A minibinder against Methanococcus maripaludis putative rRNA methyltransferase H

The target was the putative ribosomal RNA large subunit methyltransferase H of Methanococcus maripaludis, and the binder was a 92-residue minibinder. All structures and all effects on binding described here came from computation, not experiment.

Target sequence: MNITIISVGKIKEKYLSDAINEYSKRISRYSKIDIIEVADEKTPENPSEVEKSKILEKEAERILKYLKKDSFLITLEILGKELTSESLAKKINDLSISGKSDITFIIGGSLGLSKNISEISDFKLSFSKMTFPHQLMRVILLEQVYRSFRIINGEPYHK

Starting binder: SEAEARRRFERLRLEMLRIKREAEEERERMRREGLLADPALRAREAEKYLRRLRKIRREARGLGMGEYMAYAFMRKVRDLFGYIPAPDDDDR

The site comprised two helical stretches of the target, one carrying Glu57, Ala60 and Leu64 and the other Lys115 to Ile120, along with neighbouring loop residues including Leu67 to Ser71, Lys100 and Asp122. The binder faced it with helices 1 and 3. Each mutant was made from the best binder so far, called the working design, and compared with it.

The F9Y/Y68V/K76Y mutant was predicted to bind much less tightly than the starting design. It could not be placed reliably on the target, so only the old contacts offered clues. Binder Phe9 had rested against target Asn116, binder Tyr68 had filled the patch around target Leu64, Leu67 and Ile120, and binder Lys76 had paired with target Asp122. Valine probably could not span that patch, and tyrosine could not replace the charge of lysine.

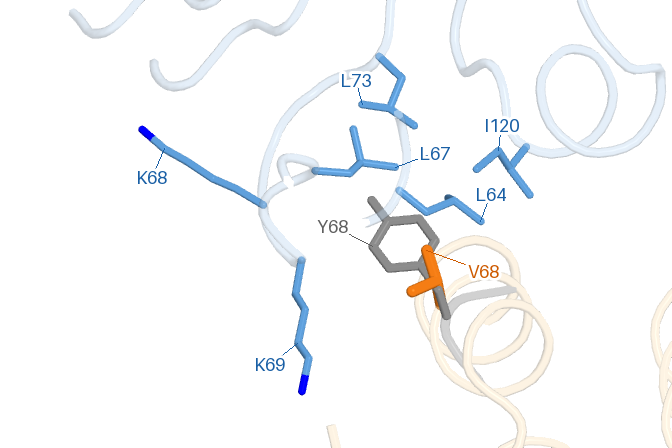
Y68V near target Leu64, Leu67 and Ile120, with the old side chain gray, the new one orange and target residues blue. Dashes in these pictures mark polar contacts in a single prediction; the text goes by what most predictions agree on, which may be fewer bonds.

With F9H, A37S and D88G, predicted binding went up, and this mutant became the working design. On helix 1, binder His9 formed a hydrogen bond to target Asn116, whose amide suits a polar ring. Binder Arg13 also settled against target Lys115, and binder Tyr71 gained a hydrogen bond to target Asp70. The other two mutations lay in loops without lasting target contact, making histidine the likeliest contributor, though it was not tested alone.

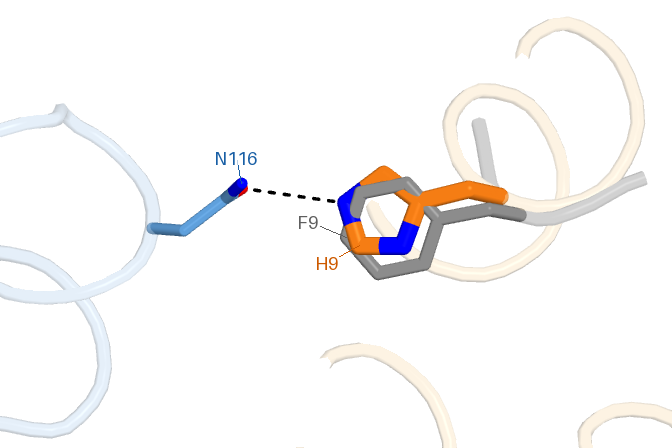
F9H beside target Asn116.

The modelled interaction of the L17F/K76R mutant lost a great deal of strength against the working design. Binder Phe17 lay against target Glu119 much as leucine had. On helix 3, binder Arg76 kept the salt bridge to target Asp122 but lost lysine's side-chain contact and backbone hydrogen bond with target Ile120. The bond from binder His9 to target Asn116 also disappeared, suggesting that the bulkier residues disturbed the wider fit.

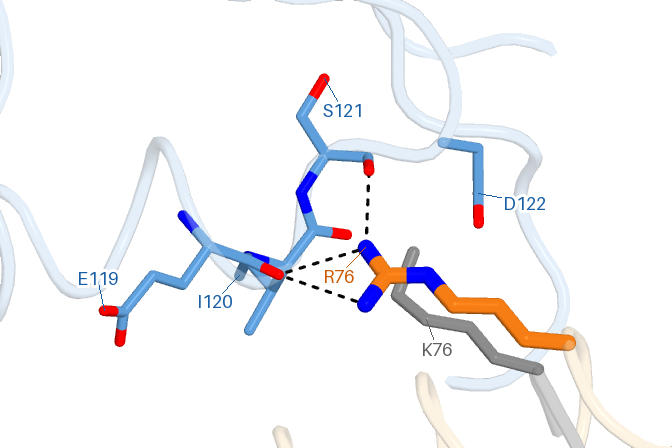
K76R with target Glu119, Ile120, Ser121 and Asp122.

The G64I/K76Y mutant was expected to bind less tightly than the working design. Binder position 64 only grazed target Leu64, whether glycine or isoleucine. Binder Tyr76, however, made no lasting contact, giving up lysine's salt bridge to target Asp122 and its hydrogen bonds to the backbone of target Ile120 and Ser121. That loss was the more plausible cause.

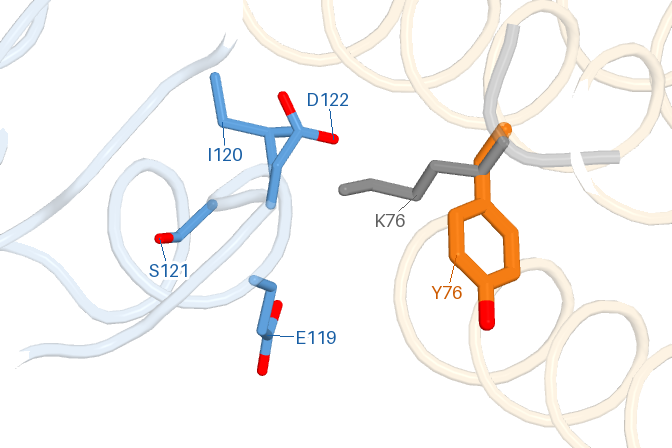
K76Y near target Ile120, Ser121 and Asp122.

With Y68D, R75Y and K76R, computed binding fell sharply, and no dependable binding mode emerged. Aspartate put a charge where binder Tyr68 had covered hydrophobic side chains, which would be costly to bury. Binder Arg75 had hydrogen-bonded to the backbone of target Lys69 and shared target Asp122 with binder Lys76, a charge pairing that tyrosine could not continue. Any of the three mutations could have contributed.

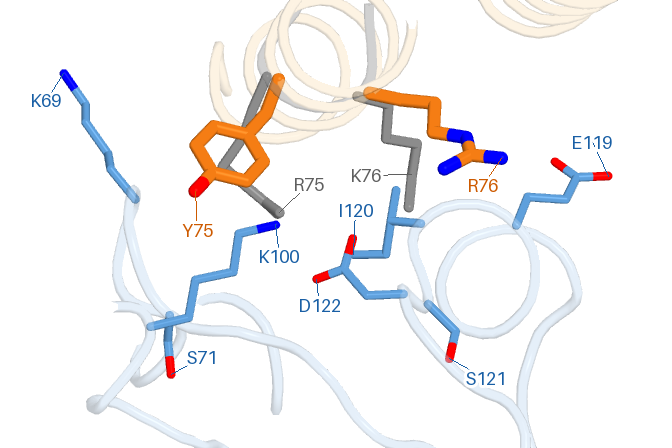
R75Y and K76R laid onto the earlier design's pose, near target Lys69, Ile120 and Asp122.

The predicted interaction of the M69L/F73Y mutant was far weaker than that of the working design. Binder Met69 and Phe73, both on helix 3, had pressed against target Ile120. Leucine left that residue for target Leu64, while tyrosine stayed on it but lost touch with target Glu119. Binder Tyr68 also lost contact with target Leu67. These conservative mutations seemed to shift the helix, perhaps because branched leucine could not follow methionine's path.

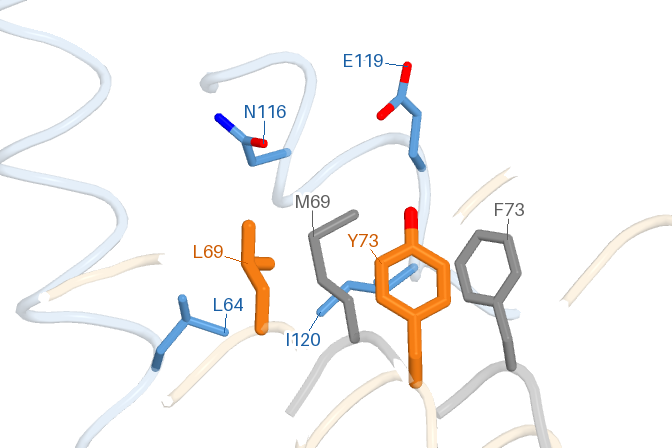
M69L and F73Y among target Leu64, Asn116, Glu119 and Ile120.

The E10V/R13S/Y71H mutant was predicted to bind far less tightly, and its position on the target was uncertain. Binder Glu10 had only brushed target Lys115, but binder Arg13 had lain along target Lys115 and Glu119, forming a salt bridge with the latter. Serine had neither the reach nor the charge for this. The mutant also replaced binder Tyr71, which had contacted target Lys69 and Asp70.

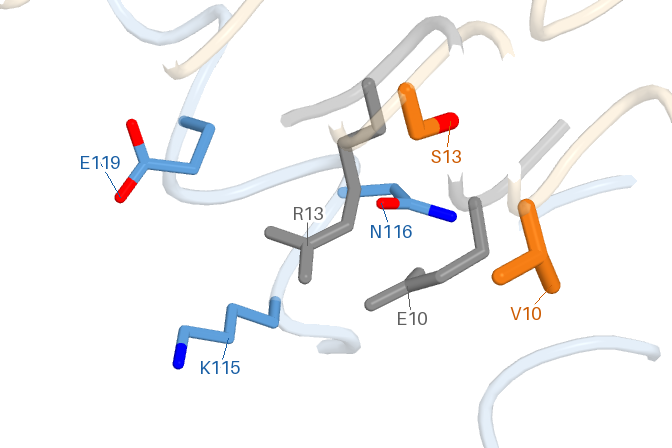
R13S and E10V near target Lys115, Asn116 and Glu119.

With H9F and D79N, modelled binding went down. Restoring binder Phe9 traded the hydrogen bond to target Asn116 for simple contact, and the contacts that binder Arg13 and Tyr71 had gained alongside histidine vanished. On helix 3, binder Asn79 kept a hydrogen bond to target Lys100 where aspartate had made a salt bridge. Both mutations weakened a polar pairing, so their shares could not be separated.

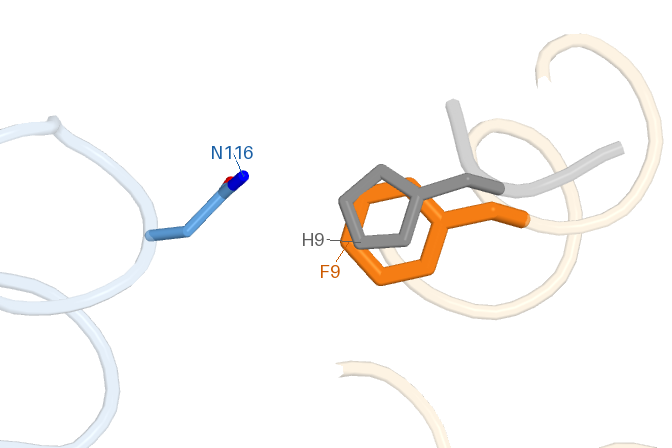
H9F beside target Asn116.

The computed interaction of the R6Y/R13Y/M65Y mutant lost much of its strength, and the model found no convincing complex. Binder Arg6 and Arg13 had formed salt bridges with target Glu57 and Glu119, respectively, which neutral tyrosines could not reproduce. Binder Met65 had fitted among target Ala60, Leu64 and Asn116, where a rigid ring may have been too large.

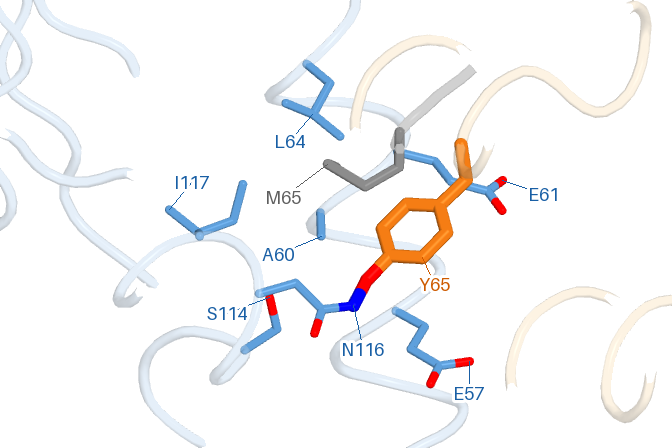
M65Y among target Ala60, Leu64 and Asn116.

The M69Q/R75Q mutant was expected to bind much less tightly, again without a trustworthy placement. Glutamine approached methionine in length but brought a polar amide to where binder Met69 had met target Ile120. At binder position 75, it removed the charge that had paired with target Asp122. Either loss could have unsettled helix 3.

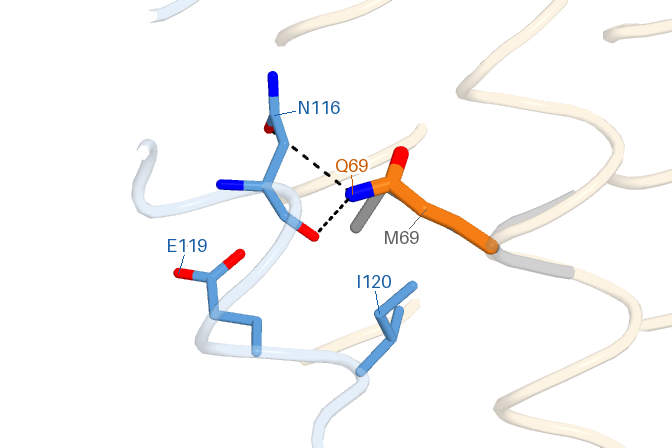
M69Q near target Asn116, Glu119 and Ile120.

With G64A and Y71E, predicted binding rose, and both mutations were carried forward. Binder Ala64 only skimmed target Leu64, while binder Glu71 gave up tyrosine's hydrogen bond to target Asp70 and scarcely reached target Lys69. Binder His9 sat more closely against target Asn116, but the contacts did not really explain the gain. Alanine may have steadied helix 3, and glutamate may have suited the lysine-rich target loop.

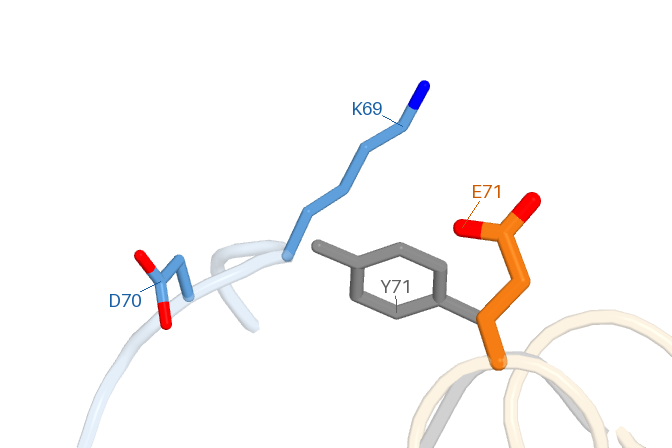
Y71E beside target Lys69 and Asp70.

The modelled interaction of the E26A/Y68F/A72V mutant gained strength, making it the new working design. Binder Phe68 lost tyrosine's hydrogen bond to the backbone of target Lys68, but kept the hydrophobic patch covered and now also lay against target Lys68 and Lys69. Binder Val72 touched both target Ile120 and Lys69, where alanine had reached only Ile120. Binder Glu71 drew into a salt bridge with target Lys69, and binder Arg75 bonded to the backbone of target Ser71. With binder position 26 away from the interface, a snugger fit to the loop seemed the best explanation.

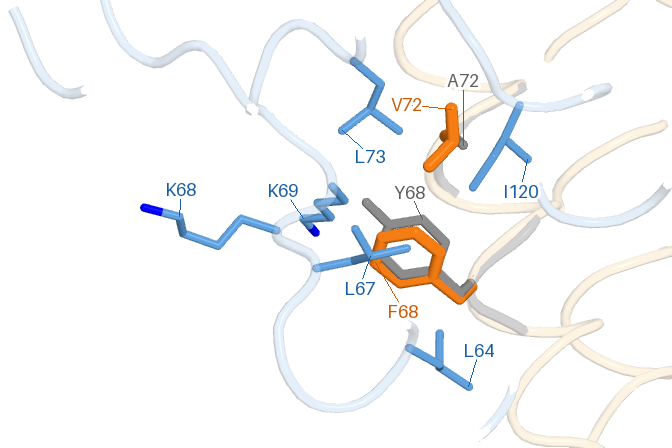
Y68F and A72V among target Leu64, Leu67, Lys68, Lys69 and Ile120.

The H9T/M69S/E71Y mutant was predicted to bind far less tightly than the working design and had no well-defined placement. Threonine was probably too short to repeat the bond from binder His9 to target Asn116, and serine too small to replace binder Met69 against target Ile120. Returning to binder Tyr71 also removed the charge paired with target Lys69.

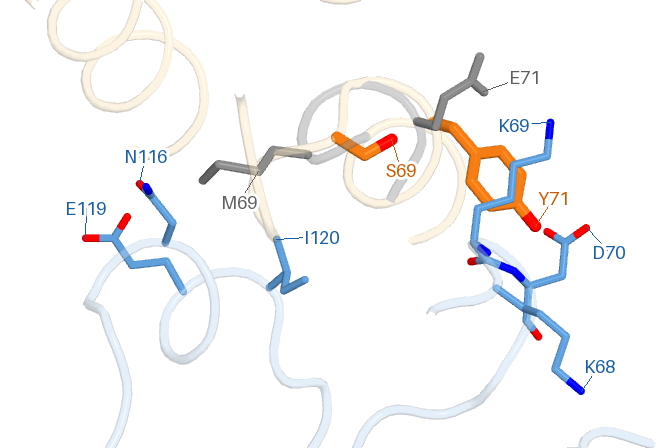
E71Y and M69S laid onto the earlier design's pose, near target Lys69, Asn116 and Ile120.

With L17E, E71D and K76R, computed binding dropped steeply. Binder Glu17 put a negative charge next to target Glu119, where leucine had been neutral, so repulsion was a likely factor. Binder Asp71 kept the salt bridge to target Lys69, and binder Arg76 kept lysine's contacts while adding a bond to the backbone of target Glu119. Binder Val72 and Arg75, however, lost part of their hold on the target loop.

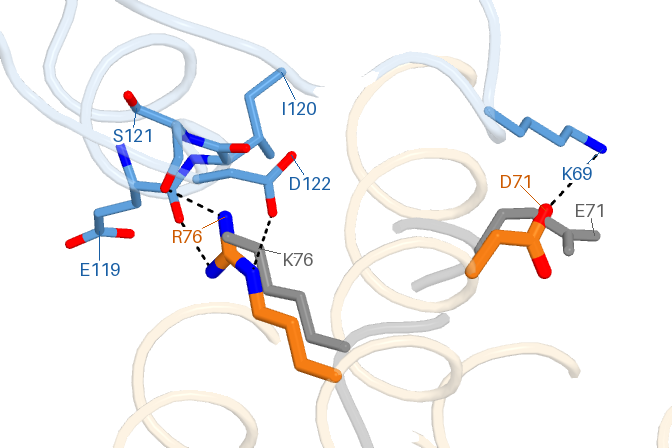
K76R and E71D with target Lys69, Glu119, Ile120, Ser121 and Asp122.

The predicted interaction of the A23V/F68Y/V72A mutant was weaker than that of the working design. Binder position 23 made no lasting target contact. Binder Tyr68 regained its backbone hydrogen bond, yet binder residues 68, 71 and 72 all lost contact with target Lys69. This supported the value of phenylalanine and valine as a pair, without distinguishing between them.

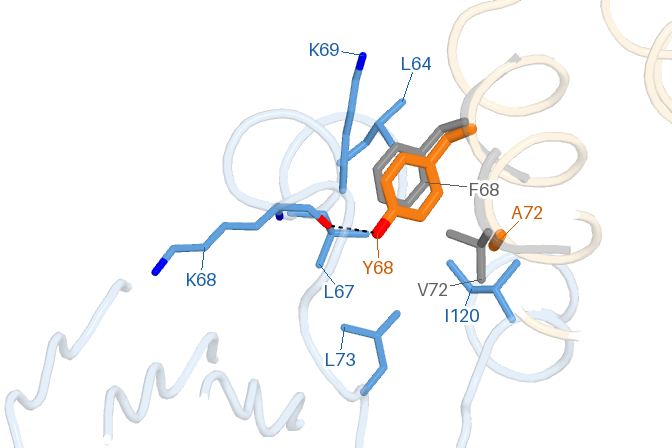
F68Y and V72A among target Leu64, Leu67, Lys68, Lys69 and Ile120.

The best design overall was therefore the E26A/Y68F/A72V mutant, which also carried F9H, A37S, G64A, Y71E and D88G. It had a confidently modelled interface and was predicted to bind far more tightly than the starting design.

Final binder: SEAEARRRHERLRLEMLRIKREAEEARERMRREGLLSDPALRAREAEKYLRRLRKIRREARGLAMGEFMAEVFMRKVRDLFGYIPAPGDDDR

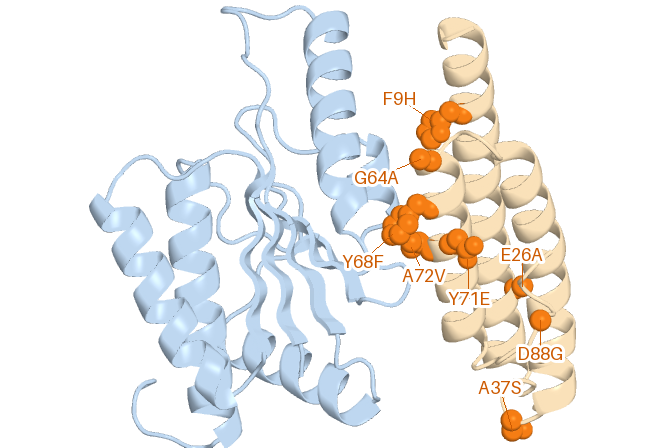
The final complex, with the target pale blue, the binder pale orange and side chains that differ from the start as orange spheres.

The predictions favored a hydrophobic face on helix 3, with binder Met65, Phe68, Met69, Val72 and Phe73 covering the patch around target Leu64 and Ile120. Around it they favored complementary charges: binder Arg75 and Lys76 for target Asp122, binder Glu71 for target Lys69, and binder Asp79 for target Lys100. On helix 1, the preferred arrangement set binder Arg6 against target Glu57, binder His9 against target Asn116, and binder Arg13 and Leu17 against target Glu119.

Because mutations always came in groups, the things to avoid were inferences. They included small or charged residues at binder position 68, replacing binder Met69, removing the charge at binder position 13 or 75, and placing an acid beside target Glu119. Every mutant that replaced binder Lys76, even with arginine, was also predicted to bind more weakly.